Designing a helical minibinder against a DUF771 protein

How can a small protein cover an oily surface while also satisfying the polar groups around it? That is the problem posed by this site on a DUF771 domain-containing protein from Ligilactobacillus. A helical stretch displays leucine, valine, isoleucine and phenylalanine, while nearby loops mix further hydrophobic side chains with charges and backbone groups able to form hydrogen bonds.

The target, possibly one domain of the protein: MEALQVNINHNYLNDVINQIFKTSLEGVTWDINEFRKHCCSNKSAEWVRRYVILPFANEIDFDKGGWCLNPHGGKGKKQMIFAKSACEWMEENKRRIDWKGRV

The starting binder, with 89 residues and two helices at the interface: SQLESDLRELQDAYGVIAGRLRAMQDAFAEYTREYAEVRARGDSPDLAREARQLRALIDNSRSNIARLKEFLRQLERMMRETREAIARQ

Predicted complex (target, then binder):
Amino acid sequence: MEALQVNINHNYLNDVINQIFKTSLEGVTWDINEFRKHCCSNKSAEWVRRYVILPFANEIDFDKGGWCLNPHGGKGKKQMIFAKSACEWMEENKRRIDWKGRV
Amino acid sequence: SQLESDLRELQDAYGVIAGRLRAMQDAFAEYTREYAEVRARGDSPDLAREARQLRALIDNSRSNIARLKEFLRQLERMMRETREAIARQ
């Protein structure tokens, strides 16, 4: 790709815009509302805490190499989720989750 | 025309990315202020943990700010070229 022609044509423009949007999301952090929508089939925040965050807190805890800051929560503590790692973990571990659990 | 449609698409994309940049800059400033406050309060194990977590959020925000600024420059270049092509019609 020695001399990229920077001519505007519709296909090139669409490819660039799509790539920018995809790449701009890679550093995203989520609160629990965003996590439940993207990775938990829109289950309620209470459900996600009970069946995903708390049961697996020790392995997902950011301080132990995981993807969730402060999985137990607490006053004054930021509960934040690193989106890429969280979704990868969900894909790898979805069979461990009790999807029929009630709140 | 197709060129005018393309310019509108670029302008819309620019607005979305600019909004993300502003939000990330606001988060970076907030995390930085909170980090200074945590460090000033002392060195207990809880405060050390809070400081590490805030440092991680700051570093993440800084990287993303740099990336978003690159994307905006690329979009500005494409919009300029599209406007010039429209002017040549």

All structures and outcomes here are a model's predictions, untested by experiment. Each round mutates the incumbent, the best design so far, and is compared with it. Mutations are carried forward only when they produce a new incumbent.

1. Problem: What does Gln2→Trp do at the tip of the binder's first helix? Solution: The design ranks about the same, and the incumbent stays. Glutamine rests against target His10 and hydrogen-bonds to it, whereas tryptophan lies against target Val6. Elsewhere, binder Leu68 meets target Ser24. The polar contact lost and the packing gained may roughly cancel.

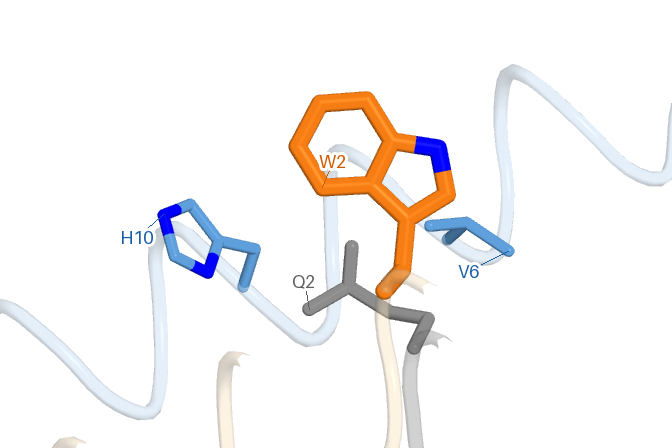
Gln2→Trp near target Val6 and His10, with the old side chain gray, the new one orange and target residues blue, as in every close-up. Only one of the repeated predictions is pictured each time, with dashes for its possible hydrogen bonds; the discussion ignores those that don't recur across predictions.

2. Problem: How does the first helix respond to Asp6→Lys/Glu9→Val? Solution: Predicted binding is far weaker. Binder Asp6 had hydrogen-bonded to target His10 and leaned on Leu13, while binder Glu9 grazed target His10, Leu13, Asn14 and Ile17. The model cannot place the mutant reliably. Reversing one acid's charge and removing another may disturb this edge, but either mutation could be responsible.

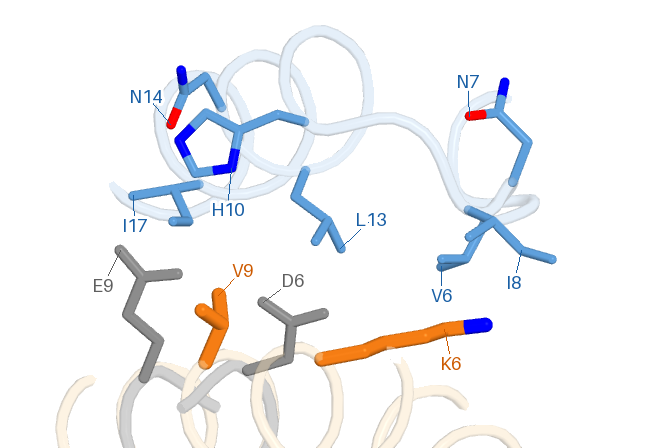
Asp6→Lys/Glu9→Val, with target His10, Leu13, Asn14 and Ile17.

3. Problem: What follows from Arg49→Tyr in the second helix? Solution: The design ranks lower. Arginine lies against target Asp63, though close to the like charge of Lys77. Tyrosine hydrogen-bonds to target Asp63 and Asn70 and touches Lys77, and further hydrogen bonds appear elsewhere. These apparent gains do not explain the result; perhaps a positive charge beside Asp63 is worth more.

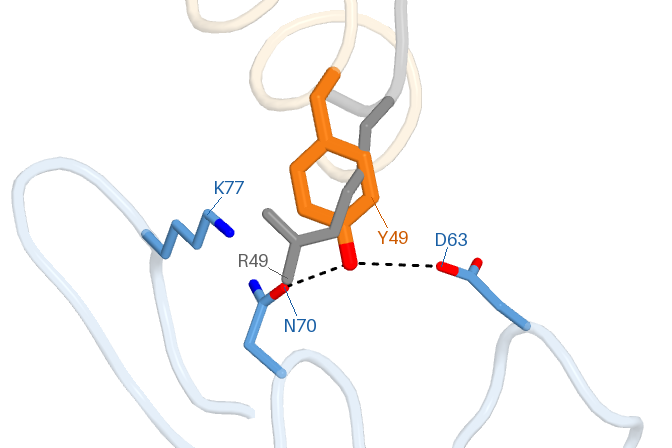
Arg49→Tyr, with target Asp63, Asn70 and Lys77.

4. Problem: Further along that helix, what is the effect of Arg67→Val? Solution: Predicted affinity is essentially unchanged, and the mutation is set aside. Arginine only brushes target Thr23, and valine makes no lasting contact. Binder Asn64 gains a hydrogen bond to the backbone of target Glu26, while some packing on target Leu13 and Ile17 slips. The arginine seems dispensable.

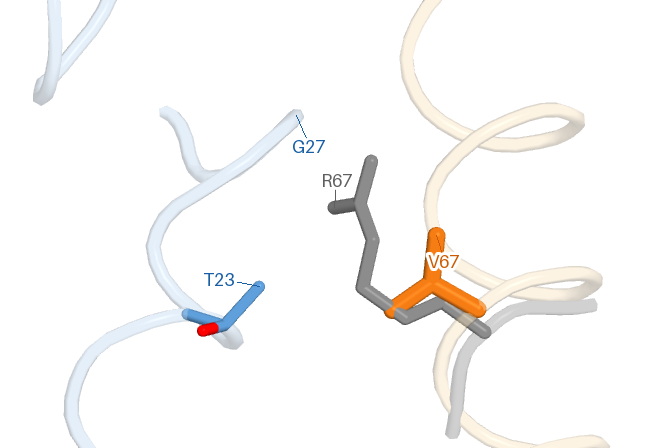
Arg67→Val, with target Thr23 and Gly27.

5. Problem: What about Met24→Gln/Arg67→Val, one mutation in each helix? Solution: The design ranks higher and becomes the incumbent. Binder position 24 has no persistent target contact before or after, and Val67 has none either, but binder Arg20 gains a hydrogen bond to the backbone of target Phe21. Since Val67 alone was neutral, the benefit probably comes from Gln24 or the combination, acting indirectly.

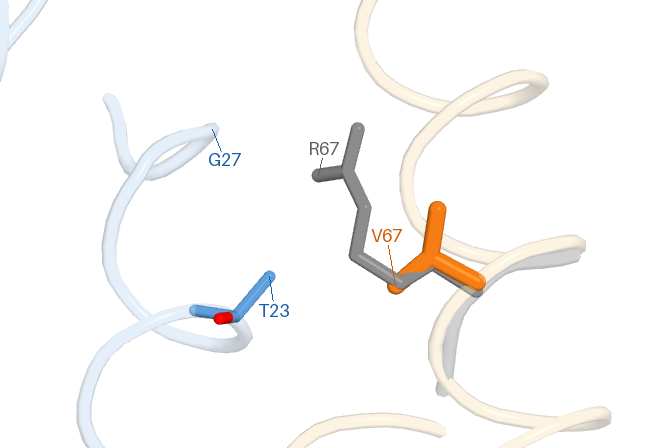
Arg67→Val, one mutation of the pair, with target Thr23 and Gly27.

6. Problem: Where does Ala56→Met/Leu68→Arg leave the second helix? Solution: The binder is much less likely to bind, by the model. Its Ala56 had sat against target Phe62 and its Leu68 against target Ser24, and now no dependable arrangement emerges. Methionine may crowd the aromatic ring, or arginine may bring charge into a snug spot; the pair cannot distinguish these possibilities.

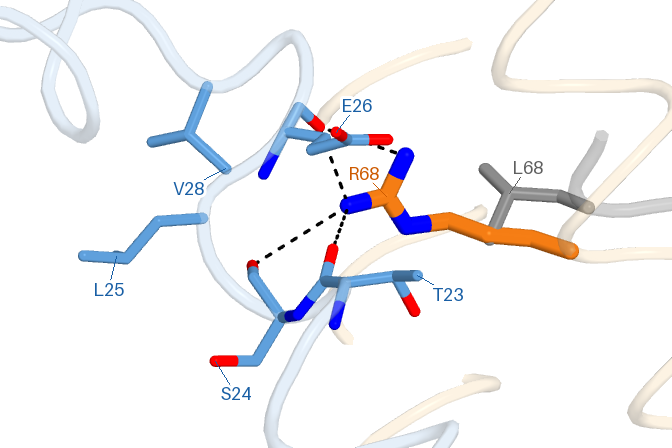
Leu68→Arg, with target Thr23, Ser24, Leu25, Glu26 and Val28.

7. Problem: How does the design fare with Ile17→Thr/Leu75→His, again one in each helix? Solution: Predicted affinity falls sharply. Binder Ile17 had covered target Ile20 and Phe21, with binder Leu75 also meeting Ile20. The mutant's position on the target is uncertain. Both replacements are more polar, so together they plausibly spoil the hydrophobic cover over this part of the target helix.

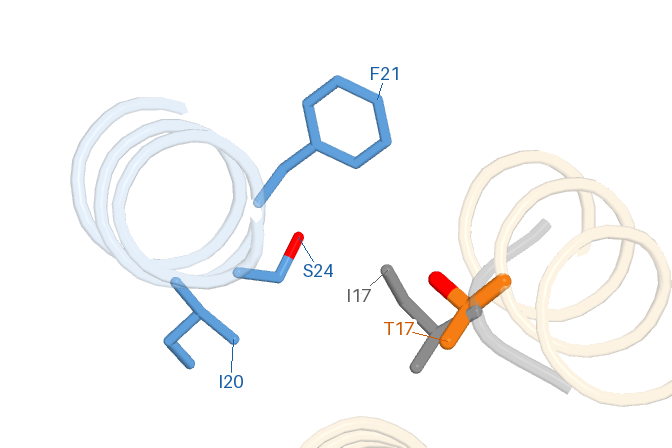
Ile17→Thr, with target Ile20, Phe21 and Ser24.

8. Problem: What does Gln2→Trp do in a binder carrying Gln24 and Val67? Solution: Predicted binding is stronger, and Trp2 joins the incumbent. Glutamine's hydrogen bond to target His10 disappears, and tryptophan finds no steady partner. Far away, binder Arg49 forms a salt bridge with target Asp63. The local contacts do not explain the gain, and comparison with round 1 suggests that the surrounding sequence matters.

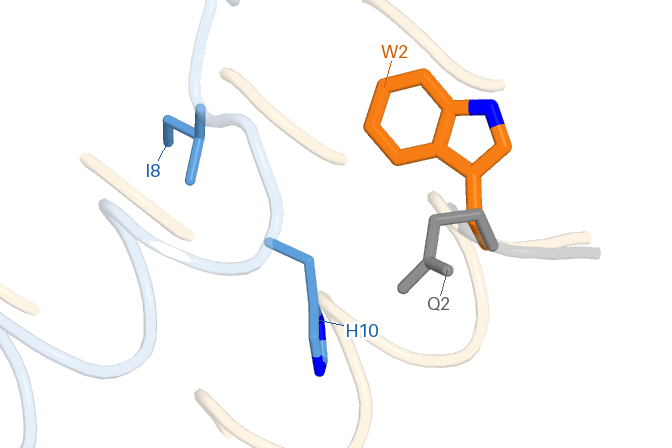
Gln2→Trp, with target Ile8 and His10.

9. Problem: What comes of Leu10→Val/Asn64→Ile, which puts a branched side chain in each helix? Solution: The pair is computed to be strongly unfavorable. The shorter Val10 still reaches target Leu13 but loses Ile17. Binder Ile64 touches target Glu26 and Gly27, yet cannot reproduce asparagine's hydrogen bond to the Gly27 backbone. Binder Arg20's backbone hydrogen bond and Arg49's salt bridge also go. Lost reach and lost polarity may both contribute.

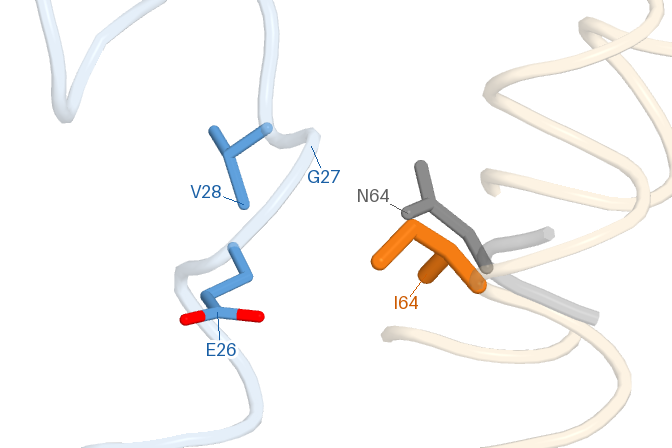
Asn64→Ile, with target Glu26, Gly27 and Val28.

10. Problem: Toward the end of the second helix, what does Met78→Ala/Arg88→Val bring? Solution: The design ranks far lower. Binder Met78 had rested on target Val16, whereas alanine only skims target Tyr12; position 88 stays clear of the target throughout. The binder shifts, its Leu10 and Ala13 losing target Ile17, and Ala13 losing Phe21 too. Removing methionine's bulk is the likelier cause, though it is not tested alone.

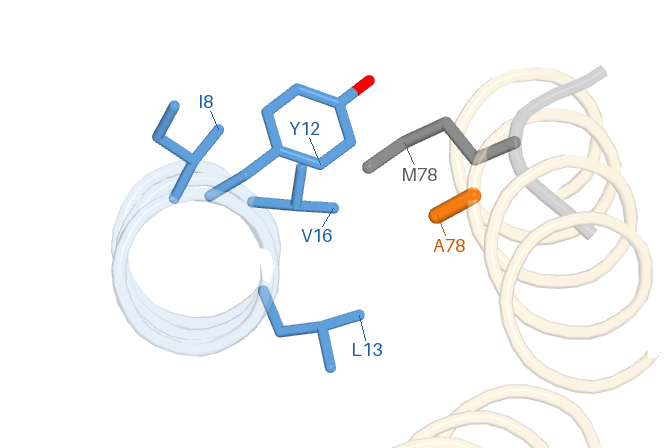
Met78→Ala, with target Ile8, Tyr12, Leu13 and Val16.

11. Problem: What happens with Tyr31→Val/Ala56→Ile, in the first and second helices respectively? Solution: By the model, binding becomes far less likely. Binder Tyr31 had lain along target Lys78, and Ala56 against target Phe62; the mutant has no trustworthy placement. Valine may be too short for the lysine, or isoleucine too bulky for the ring. Both enlargements of position 56 have fared badly, but each had a companion mutation.

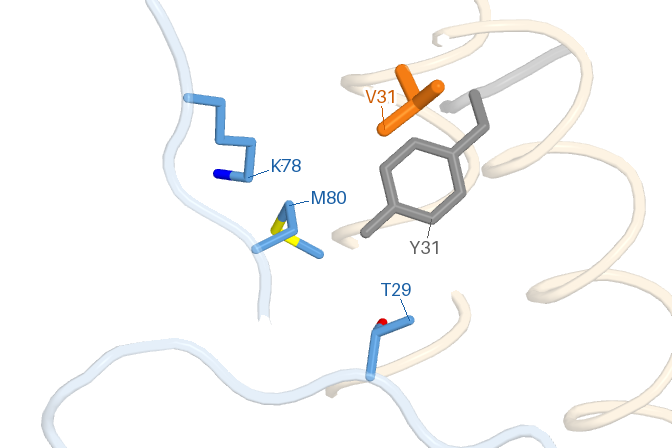
Tyr31→Val, with target Thr29, Lys78 and Met80.

12. Problem: What does Glu9→Val do by itself in the first helix? Solution: Predicted affinity drops steeply. Valine settles against target Leu13, replacing glutamate's light touches around His10 and Asn14. Meanwhile binder Leu10 loses target Ile17, binder Leu68 loses target Ser24, and the Arg49 salt bridge breaks. Glutamate may suit this partly polar rim, and it also favors helices more than valine does. This mutation could account for round 2, leaving Lys6's effect unknown.

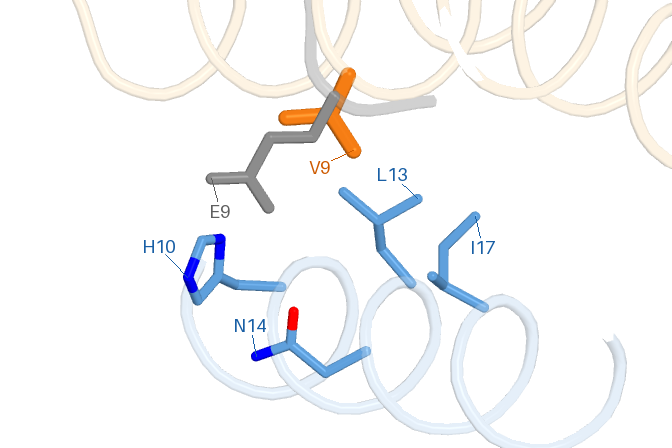
Glu9→Val, with target His10, Leu13, Asn14 and Ile17.

13. Problem: How does the second helix take Ser61→Ala/Phe71→Asn? Solution: The pair is computed to be favorable and enters the incumbent. Binder Phe71 had spread over target Ile20, Thr23 and Ser24. Asparagine keeps Ile20 and hydrogen-bonds to Thr23, while binder Val67 now meets target Thr23 and binder Gln74 meets target Ile20. A smaller, polar residue may fit these hydroxyl-bearing neighbors better. Ala61, like the serine before it, has no regular target contact, but could help by stabilizing the helix.

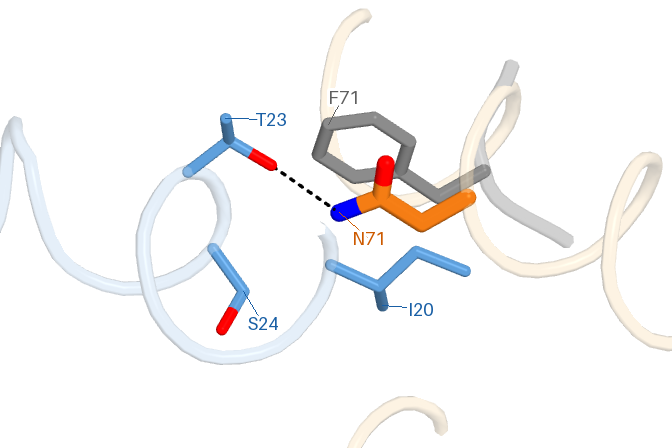
Phe71→Asn, with target Ile20, Thr23 and Ser24.

14. Problem: What is the result of Trp2→Glu/Arg22→Gln in the first helix? Solution: The ranking holds about level, so the incumbent remains. Neither original residue holds the target steadily; Glu2 just grazes target His10, and Gln22 stays uninvolved. Despite round 8, tryptophan does not appear essential here.

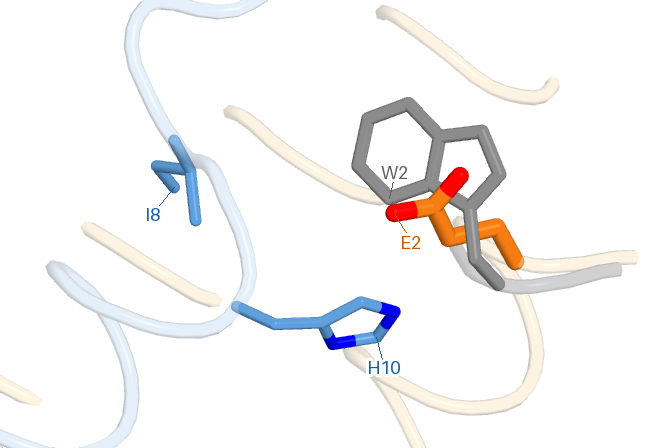
Trp2→Glu, with target Ile8 and His10.

15. Problem: What do the hydrophobic exchanges Leu57→Ile/Leu68→Met do in the second helix? Solution: Predicted binding weakens greatly. Binder Ile57 keeps target Leu69 and adds Met80, but binder Met68 scarcely reaches target Ser24, which leucine had pressed against. Binder Asn64 loses its hydrogen bond to target Gly27, and binder Gln74 leaves target Ile20. Shape apparently matters even among similar side chains, though the blame cannot be divided.

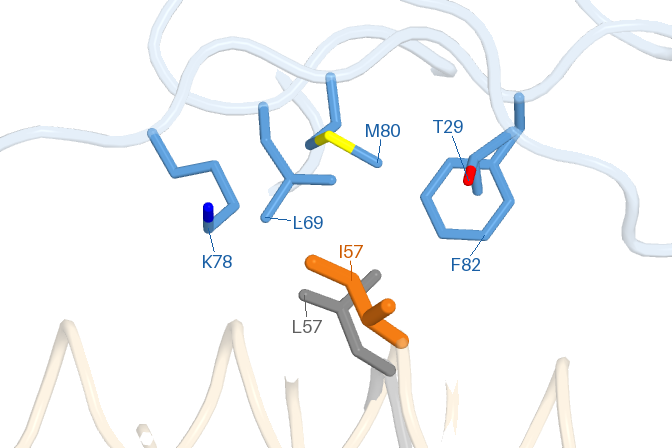
Leu57→Ile, with target Thr29, Leu69, Lys78, Met80 and Phe82.

16. Problem: What about Ala56→Gly alone, midway along the interface of the second helix? Solution: The mutant ranks much lower. Without the methyl group, contact with target Phe62 nearly vanishes. Binder Gln24 and Gln53 make new contacts, but binder Tyr31, Leu57 and Asn60 lose their holds on target Lys78, Leu69 and the Gly27 backbone, respectively. Glycine may leave a gap and loosen the helix. Together with the methionine and isoleucine variants, this suggests a close fit for alanine.

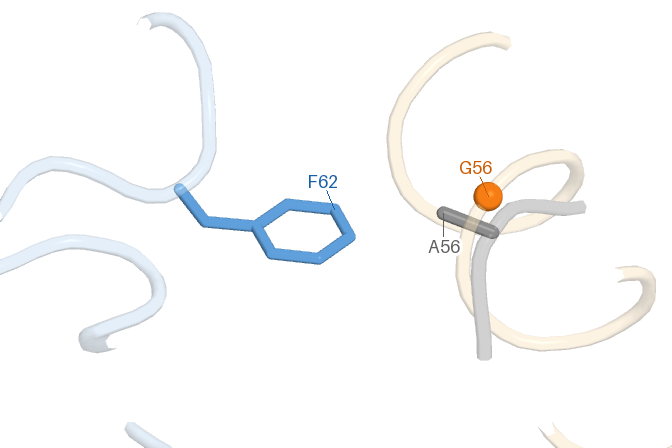
Ala56→Gly, with target Phe62.

17. Problem: How does Gln74→Glu, adding a charge to the second helix, play out? Solution: Predicted affinity hardly moves, and the incumbent keeps glutamine. Both side chains lie against target Ile20. The contact probably uses their shared carbon stem, leaving the tip free to vary.

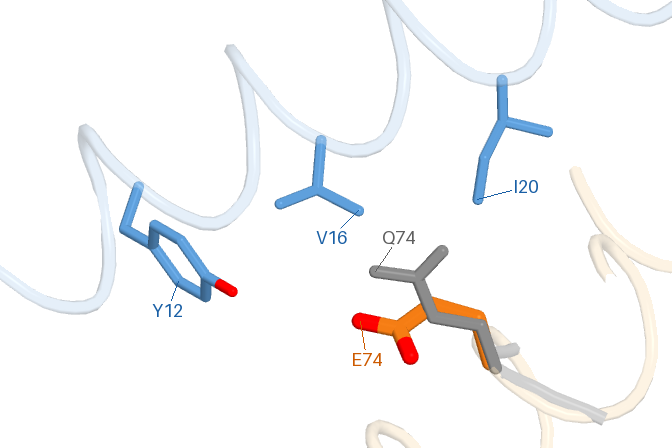
Gln74→Glu, with target Tyr12, Val16 and Ile20.

18. Problem: What follows from Glu81→Asn/Glu84→Arg near the binder's C-terminus? Solution: The pair is computed to be neutral and is not retained. Neither position engages the target consistently before or after, which may explain the tolerance for altered charge. A new contact between binder Leu54 and target Lys78 brings no evident advantage.

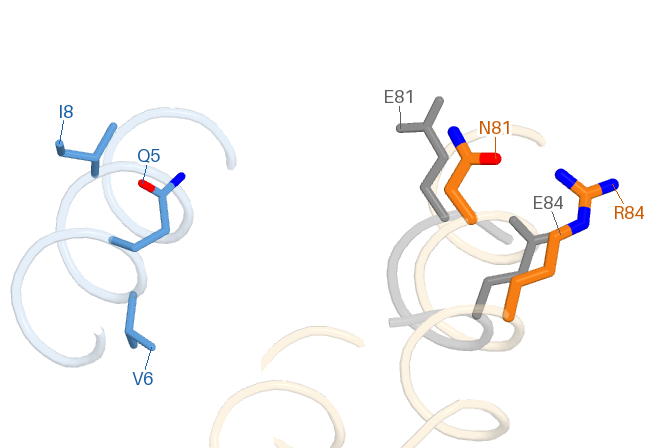
Glu81→Asn/Glu84→Arg, with target Gln5, Val6 and Ile8.

19. Problem: What does Arg20→His/Arg88→Ala do, replacing an arginine in each helix? Solution: The design ranks alongside the incumbent without displacing it. Binder His20 preserves contact with target Leu25 but loses arginine's hydrogen bond to Ser24. Binder Asn71 now bonds to that serine, perhaps compensating, and small contacts appear with target Val6 and Lys78. Position 88 remains uninvolved.

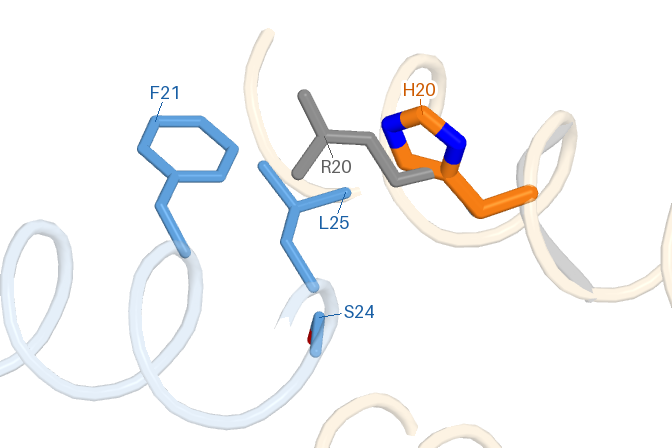
Arg20→His, with target Phe21, Ser24 and Leu25.

The best design is the incumbent from round 13, carrying Gln2→Trp/Met24→Gln/Ser61→Ala/Arg67→Val/Phe71→Asn. It ranks far above the start, and its interface is predicted with confidence.

Its sequence: SWLESDLRELQDAYGVIAGRLRAQQDAFAEYTREYAEVRARGDSPDLAREARQLRALIDNARSNIAVLKENLRQLERMMRETREAIARQ

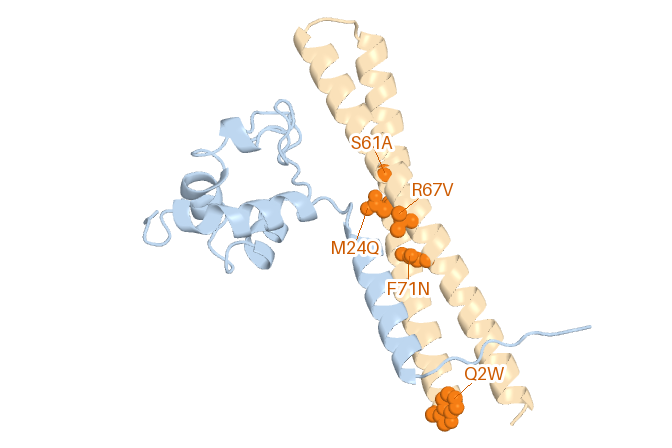
The final complex, with the target pale blue, the binder pale orange and side chains that differ from the start shown as orange spheres.

What, then, does this target want? The predictions favor hydrophobic cover for its Leu13, Val16, Ile17, Ile20 and Phe21, supplied by binder Leu10, Ala13, Val16, Ile17, Leu75 and Met78. They also favor binder Ala56 against target Phe62, Leu57 against target Leu69, Leu68 against target Ser24 and Tyr31 along target Lys78, although much of this evidence comes from paired mutations.

Around that packing, the favored design is polar. Binder Asp6 hydrogen-bonds to target His10, with binder Glu9 nearby. Binder Asn60 and Asn64 bond to the backbone of target Gly27, Asn71 to target Thr23, and Gln53 to target Asp63 and Asn70. Salt bridges join binder Arg49 to target Asp63 and binder Glu34 to target Lys78. Binder positions 2, 20, 22, 74, 81, 84 and 88 tolerate the alternatives tried, at least in some combinations.

The predictions argue against valine at binder position 9, tyrosine at 49 and glycine at 56. More tentatively, they discourage enlarging Ala56, replacing Asn64 with a hydrophobic residue, and shortening, reshaping or adding polarity to the side chains that cover the target's oily surface.